# Mutations in a minibinder directed at ferrous iron transport protein A

Target, ferrous iron transport protein A from Erysipelotrichaceae: MTTLSTIEIGQTVEVKKLDLDEATALRLQSLGMIIGTKITVLARKGKGTMIIDLRKTRFALGPSITEHIEVEHV

Starting binder: ELERLKKIAEKLLKKFKPEVDDNPDNIWELVSIIVFKSKKGKDVIIFIFRNQNGNPMIFIIEDGKLVMIVLYDVETGDISIAMPDGEYVNDLQ

In silico complex, binder last:
Amino acid sequence: MTTLSTIEIGQTVEVKKLDLDEATALRLQSLGMIIGTKITVLARKGKGTMIIDLRKTRFALGPSITEHIEVEHV
Amino acid sequence: ELERLKKIAEKLLKKFKPEVDDNPDNIWELVSIIVFKSKKGKDVIIFIFRNQNGNPMIFIIEDGKLVMIVLYDVETGDISIAMPDGEYVNDLQ
Repeated sequence: MTTLSTIEIGQTVEVKKLDLDEATALRLQSLGMIIGTKITVLARKGKGTMIIDLRKTRFALGPSITEHIEVEHV
Repeated sequence: ELERLKKIAEKLLKKFKPEVDDNPDNIWELVSIIVFKSKKGKDVIIFIFRNQNGNPMIFIIEDGKLVMIVLYDVETGDISIAMPDGEYVNDLQ
């Protein structure tokens, strides 16, 4: 299993599973992160925060979130 | 209650501004506090800041937990969203 938290800067991956609490998963889904969505990793900040691009929106996600998003290399 | 909420908002701004805004020239002012109970019964607090250019930065707290920060650039239409690790706002007692 590959999680978003392990993906290197510059790579694009596809969302396979949101293994998160229902409220967090619903928020991400309502913002466009559904199964099959492409995510490009743009940067990392200090304490494990990951900056991604998803449908031209920039997200800053904490490690407790990125560790529970299952992805597949495209 | 208002003065307490203003202090909480300023603490959140100071702590989390770097997550969505790394421009040191931006000056953010608190312009709105919205408090309500959601349809699912969660206590919701929304703090809205604006900078000198009119850009909003919006903090969303549910049941004492900061769940999302939204920054919108009114000139470009760019949206930045932070979902920090589930930080409880200890001052919401």

All structures and binding effects here are computed, so they are plausible estimates rather than measurements.

## The pairing strand and its surroundings

The first variant has histidine in place of Glu19, threonine in place of Glu62, arginine in place of Ser80 and phenylalanine in place of Asp85. Glu19 grazes target Lys45, Thr49 and Ala60, Glu62 forms a salt bridge with target Arg27, and Ser80 brushes target Arg58. Asp85 lies against target Gly62, Pro63 and Ser64, hydrogen bonding to the serine. Predicted binding is sharply down from the start, and the binder cannot be placed reliably. Removing the salt bridge and hydrogen bonds may contribute, but the four effects cannot be separated.

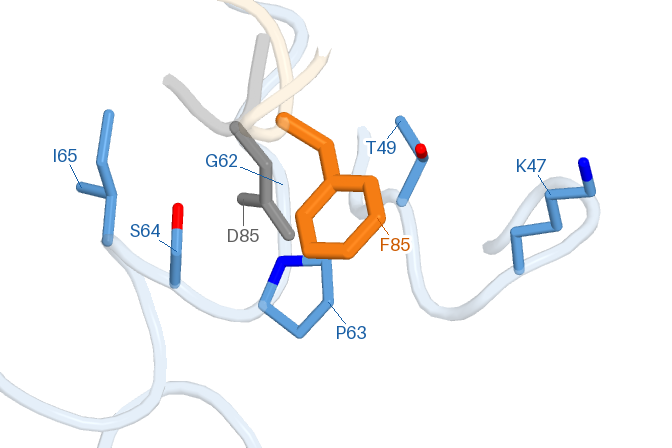
Phenylalanine (orange) in place of binder Asp85 (gray), with target residues in blue, including Gly62, Pro63 and Ser64. Only one of the repeated predictions is pictured each time, with dashes for its possible hydrogen bonds; a bond that most other predictions lack is treated as absent in the text.

Glycine in place of Ala82 removes a methyl group from the fifth strand, which pairs with the target's backbone; the alanine just reaches target Ala60. The modeled complex suggests tighter binding, and this variant becomes the working design. Gly82 keeps the faint contact, binder Glu19 gains a hydrogen bond to target Thr49, and binder Ile81 leaves target Leu31 and Thr57. Having no side chain here may let the paired strands settle more comfortably.

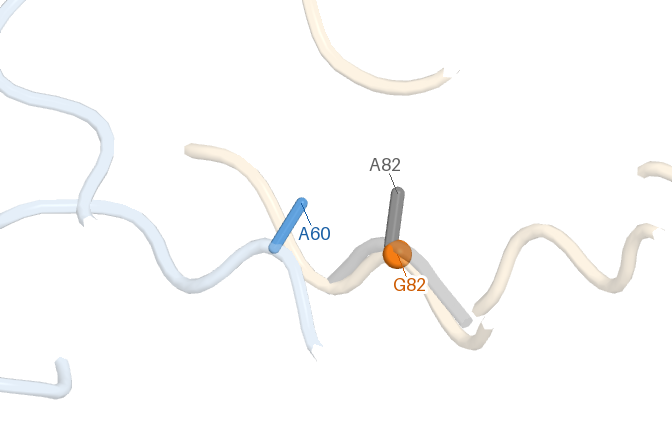
Glycine in place of binder Ala82, beside target Ala60.

The next variant has lysine in place of Ile79, leucine in place of Gly82, isoleucine in place of Met83 and valine in place of Glu87. Ile79 meets target Thr57 and Arg58, Gly82 skims target Ala60, and Glu87 has no lasting contact. Met83 lies among target Arg27, Leu28, Leu61 and Ile65, with backbone hydrogen bonds to Ala60 and Gly62. Together the mutations greatly impair predicted binding. Lys79 keeps the old contacts and Leu82 presses on Ala60, while Ile83 loses Arg27, Leu28 and the bond to Gly62. Binder Pro18 and Asp85 also lose contact with target Lys45 and Pro63, respectively. Crowding at 82 and shorter reach at 83 are both possible causes.

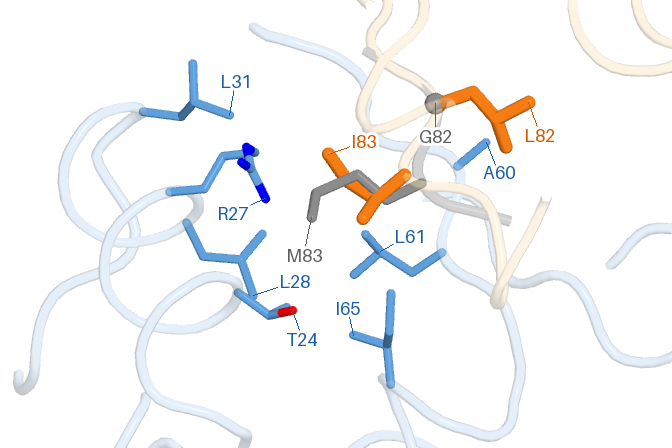
Isoleucine in place of binder Met83 and leucine in place of Gly82, near target Arg27, Leu28, Ala60, Leu61 and Ile65.

Tryptophan in place of Ser80 enlarges a strand residue that only brushes target Arg58. This form is predicted to grip the target far less tightly. Yet the indole rests on target Ile51 and Arg58, and binder Ile81 regains target Leu31 and Thr57. The added contacts do not explain the decline, though so large a ring may strain the strand pairing.

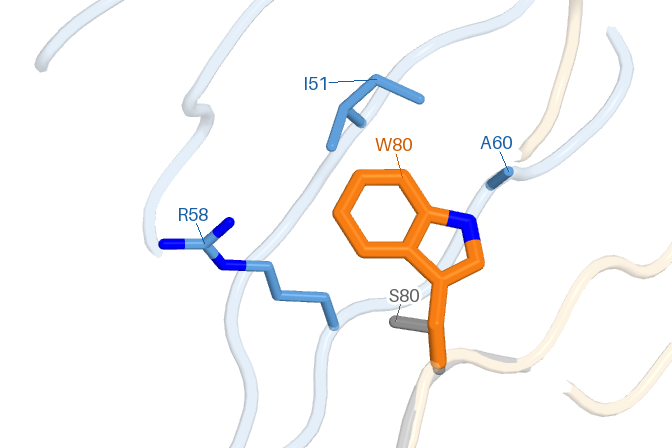
Tryptophan in place of binder Ser80, with target Ile51, Arg58 and Ala60.

Isoleucine in place of Val89 adds a carbon to a loop residue with no persistent target contact. It renders the binder stickier in the prediction and joins the working design. Ile89 makes no lasting contact either, so any benefit is presumably indirect.

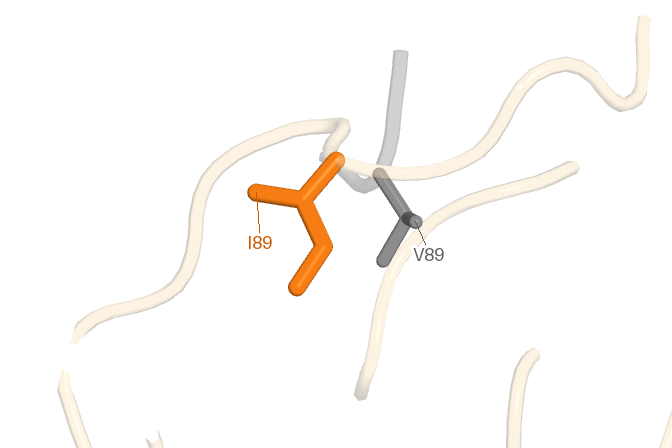
Isoleucine in place of binder Val89, with no target residue close enough to draw.

## The first helix and the strand face at target Arg58 and Ala60

Another variant combines glycine in place of Pro18, aspartate in place of Glu19, isoleucine in place of Tyr72 and valine in place of Ser80. In the first helix, Pro18 makes a backbone hydrogen bond to target Lys45, and Glu19 bonds to target Thr49. Tyr72 has no regular target partner, and Ser80 grazes target Arg58. Predicted affinity improves on the working design, and all four mutations are carried forward. Gly18 and Asp19 both make backbone hydrogen bonds to Lys45, and Val80 sits against Arg58. Binder Ile79 rests on target Thr57, while binder Asp22 loses a salt bridge to Arg58. Valine suits a strand and could cover the arginine's aliphatic stem, but no single mutation can be credited.

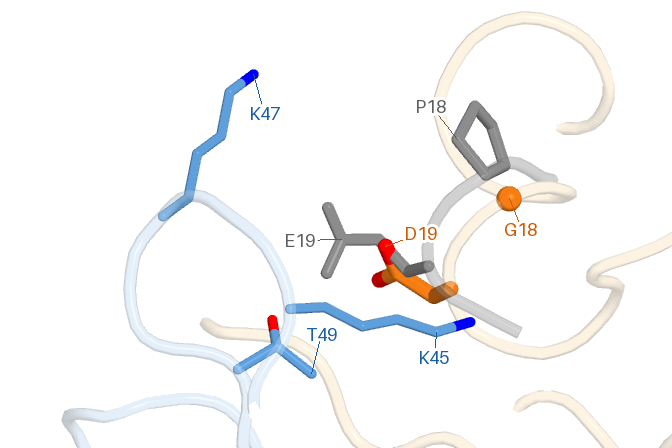
Aspartate in place of binder Glu19 and glycine in place of Pro18, near target Lys45, Lys47 and Thr49.

Leucine in place of Gly82, now on its own, adds bulk where the binder skims target Ala60. The call for computed binding is steeply down. Leu82 presses on Ala60, while binder Met83 loses target Ile65 and binder Asp85 loses target Pro63. The leucine probably wedges this end of the strand away, consistent with glycine also outperforming alanine.

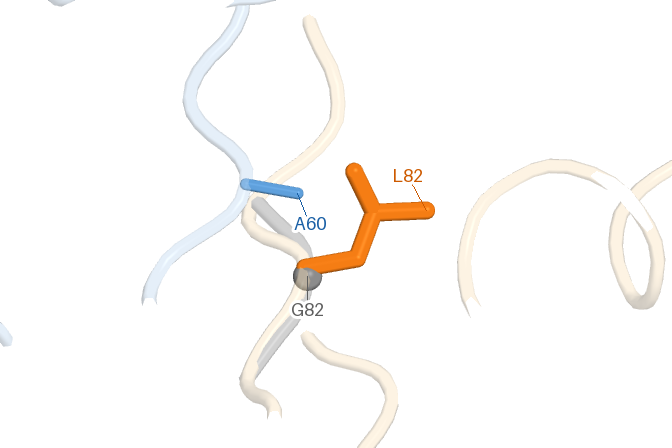
Leucine in place of binder Gly82, beside target Ala60.

Glutamate in place of Val80 puts a negative charge where valine lies against target Arg58. The modeled complex suggests much looser binding. Glu80 still touches the arginine but forms no salt bridge, and binder Ile79 loses both its contact with target Thr57 and its backbone hydrogen bond to Arg58. As with tryptophan, a longer side chain seems to suit this position poorly, even with a complementary charge.

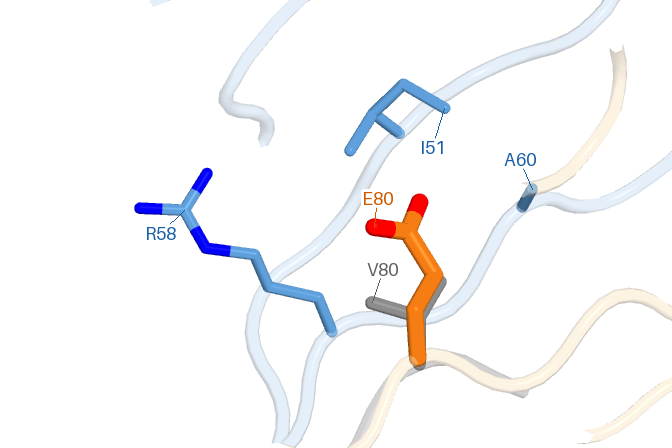
Glutamate in place of binder Val80, with target Ile51, Arg58 and Ala60.

## The strand face at target Leu28, Phe59 and Leu61

Asparagine in place of Met83 alters the side chain nestled among target Arg27, Leu28, Leu61 and Ile65. The mutation severely impairs predicted binding, leaving no dependable arrangement for the complex. A short, polar amide is probably unable to fill this largely hydrophobic site.

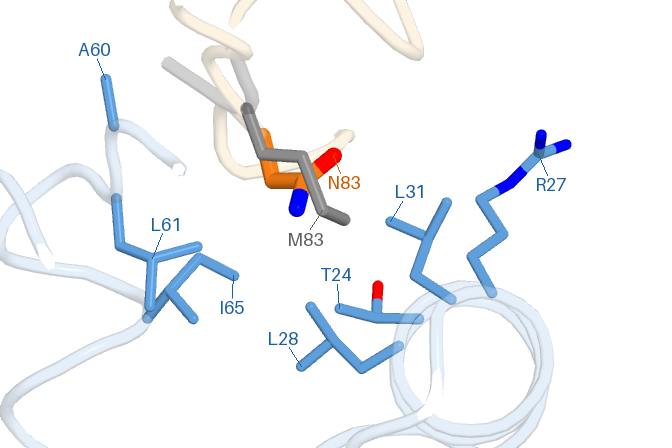
Asparagine in place of binder Met83, near target Arg27, Leu28, Leu61 and Ile65.

The next variant has threonine in place of Ile58, phenylalanine in place of Leu66, isoleucine in place of Met83 and aspartate in place of Tyr88. Of these, only Met83 consistently touches the target, at the site just described. This form is expected to grip less tightly. Ile83 keeps both backbone hydrogen bonds and target Leu28, Leu61 and Ile65 but misses Arg27, and binder Ile79 loses target Thr57. Isoleucine may lack methionine's reach, although the other mutations could also disturb the binder's fold.

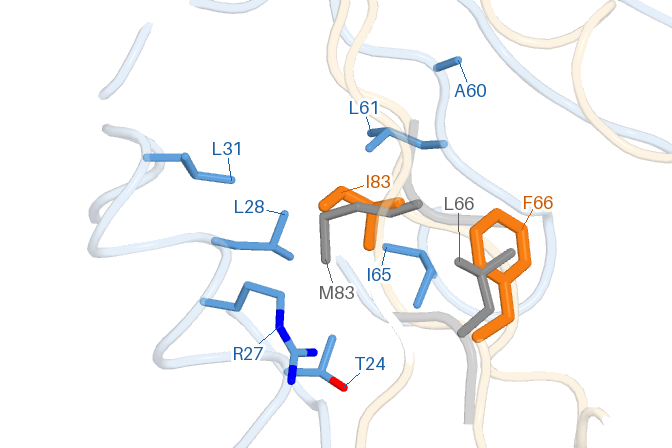
Isoleucine in place of binder Met83 and phenylalanine in place of Leu66, with target Arg27, Leu28, Leu61 and Ile65.

Methionine in place of Ile81 changes a residue that leans on target Phe59 and makes backbone hydrogen bonds to target Arg58 and Ala60. In the prediction it renders the binder far less sticky. Met81 retains those contacts and adds target Leu31, but binder Ile79 comes off target Thr57. Isoleucine's branching near the backbone may hold the strand in shape better than a flexible chain does.

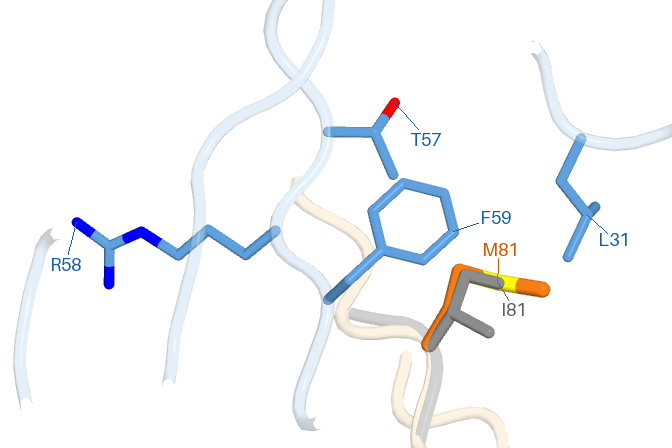
Methionine in place of binder Ile81, with target Leu31, Thr57, Arg58 and Phe59.

Tryptophan in place of Ile81 brings an aromatic ring to the same contact with target Phe59. Predicted affinity declines from the working design, though less than with methionine. Trp81 likewise keeps the backbone bonds and reaches target Leu31, while binder Ile79 loses target Thr57. Since the larger replacement does less harm, shape probably matters more here than size alone.

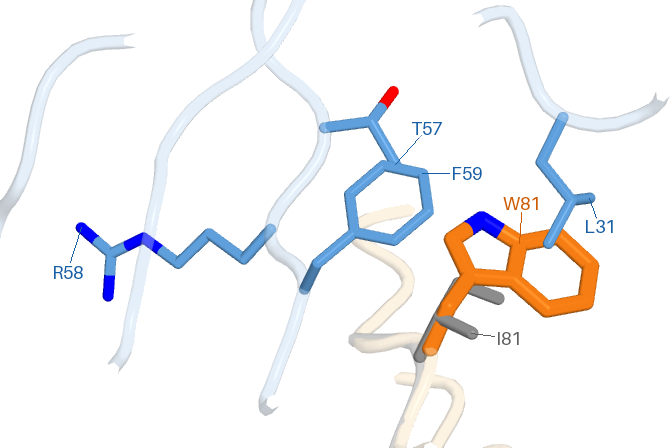
Tryptophan in place of binder Ile81, with target Leu31, Thr57, Arg58 and Phe59.

## The interface margins and the supporting fold

Leucine in place of Phe47 alters a second-strand residue with no sustained target contact. The call for modeled binding is roughly flat, and the working design keeps phenylalanine. Leu47 also stays clear of the target, and the fold apparently accepts either hydrophobic side chain.

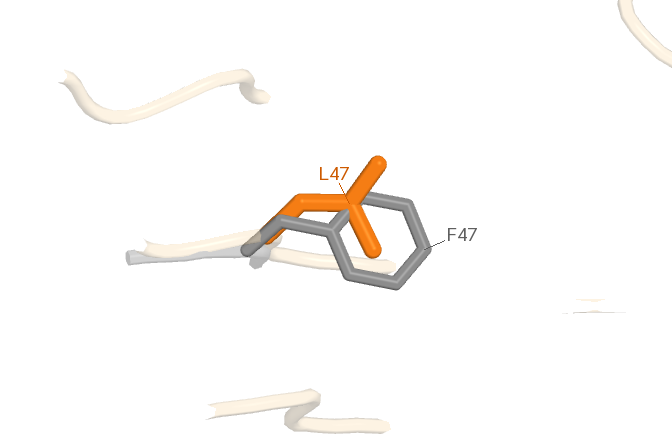
Leucine in place of binder Phe47, with no target residue close enough to draw.

Threonine in place of Asp19 removes a charge from a residue with a backbone hydrogen bond to target Lys45. The modeled complex suggests essentially unchanged binding, and aspartate stays. Thr19 makes the same bond, so the charge appears dispensable.

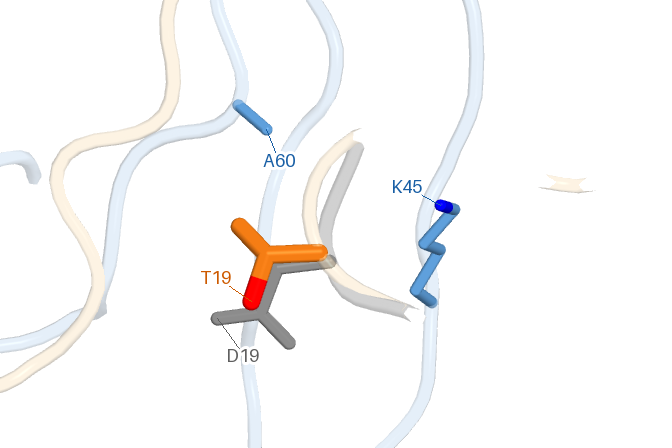
Threonine in place of binder Asp19, near target Lys45 and Ala60.

A further variant has aspartate in place of Gly18, glutamate in place of Val20, tryptophan in place of Val67 and tyrosine in place of Val80. Gly18 hydrogen bonds to target Lys45, which Val20 grazes, while Val67 and Val80 lie against target Arg27 and Arg58, respectively. The combination greatly impairs predicted binding, and the binder's position becomes uncertain. Tyrosine may crowd position 80 as tryptophan seems to, but any of the four could be responsible.

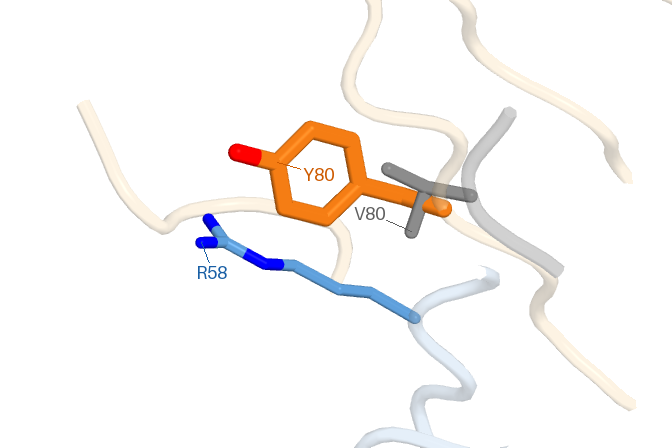
Tyrosine in place of binder Val80, beside target Arg58.

Methionine in place of Asp85 changes the loop residue that lies along target Gly62, Pro63 and Ser64 and hydrogen bonds to the serine's backbone and side chain. This form is predicted to grip far less tightly. Met85 exchanges all those contacts for one with target Ile65. Aspartate likely caps the start of the target helix, which a nonpolar side chain cannot do.

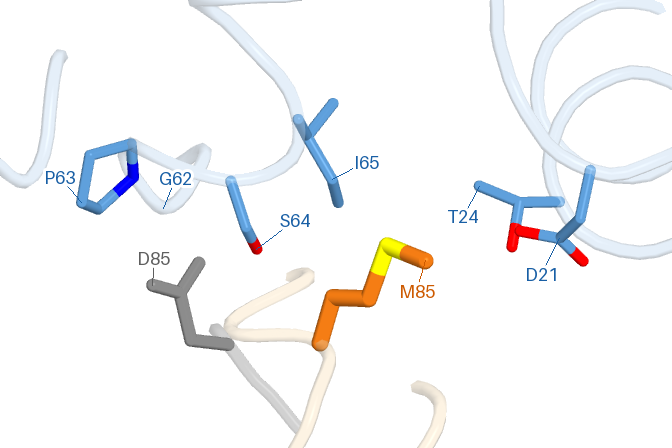
Methionine in place of binder Asp85, with target Gly62, Pro63, Ser64 and Ile65.

Glutamine in place of Glu1 removes a charge from the binder's first residue, which has no stable target contact. It leaves the binder about as sticky in the prediction and is not retained. Gln1 also has no target partner, which probably explains the indifference.

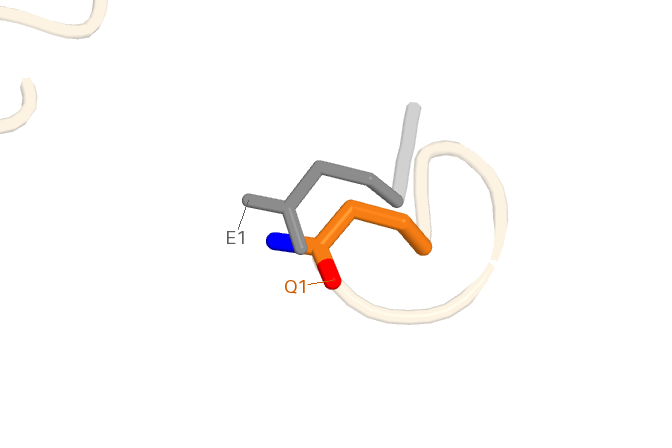
Glutamine in place of binder Glu1, with no target residue close enough to draw.

## What the predictions favor

The best design carries Gly18, Asp19, Ile72, Val80, Gly82 and Ile89. It is predicted to bind far better than the starting binder, with a confidently modeled interface.

Final binder: ELERLKKIAEKLLKKFKGDVDDNPDNIWELVSIIVFKSKKGKDVIIFIFRNQNGNPMIFIIEDGKLVMIVLIDVETGDIVIGMPDGEYINDLQ

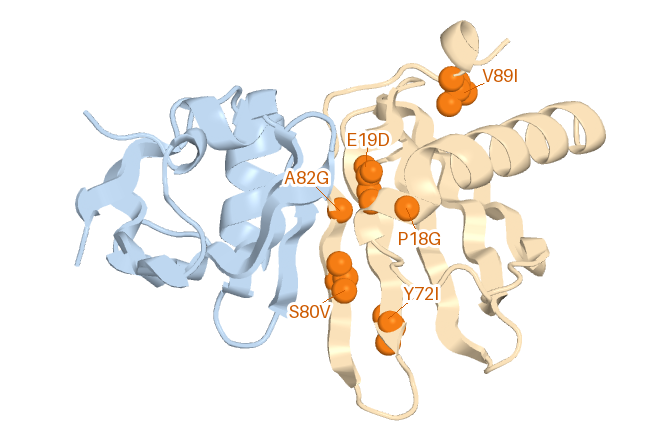
The final complex, with the target in pale blue, the binder in pale orange and side chains that differ from the start as orange spheres.

The predictions favor a binder strand whose residues 79, 81 and 83 pair through the backbone with target Arg58, Ala60 and Gly62. On one face, they favor branched isoleucine at 81 against target Phe59, and long, nonpolar methionine at 83 among target Arg27, Leu28, Leu61 and Ile65. On the other, they favor glycine at 82 and a compact, uncharged residue such as valine at 80. Just beyond the strand, aspartate at 85 supplies hydrogen bonds to target Ser64.

Around this core, target Lys45 takes backbone hydrogen bonds from binder positions 18 and 19 and a salt bridge from Asp22. Target Arg27 pairs with binder Glu62 and lies against Val67 and Met68, though none of these is mutated alone.

The predictions disfavor bulk at 80 or 82, glutamate at 80, methionine or tryptophan at 81, a short polar residue at 83 and a hydrophobic one at 85. Extra side-chain contact along the strand tends not to help, especially when neighboring residues lose their own contacts.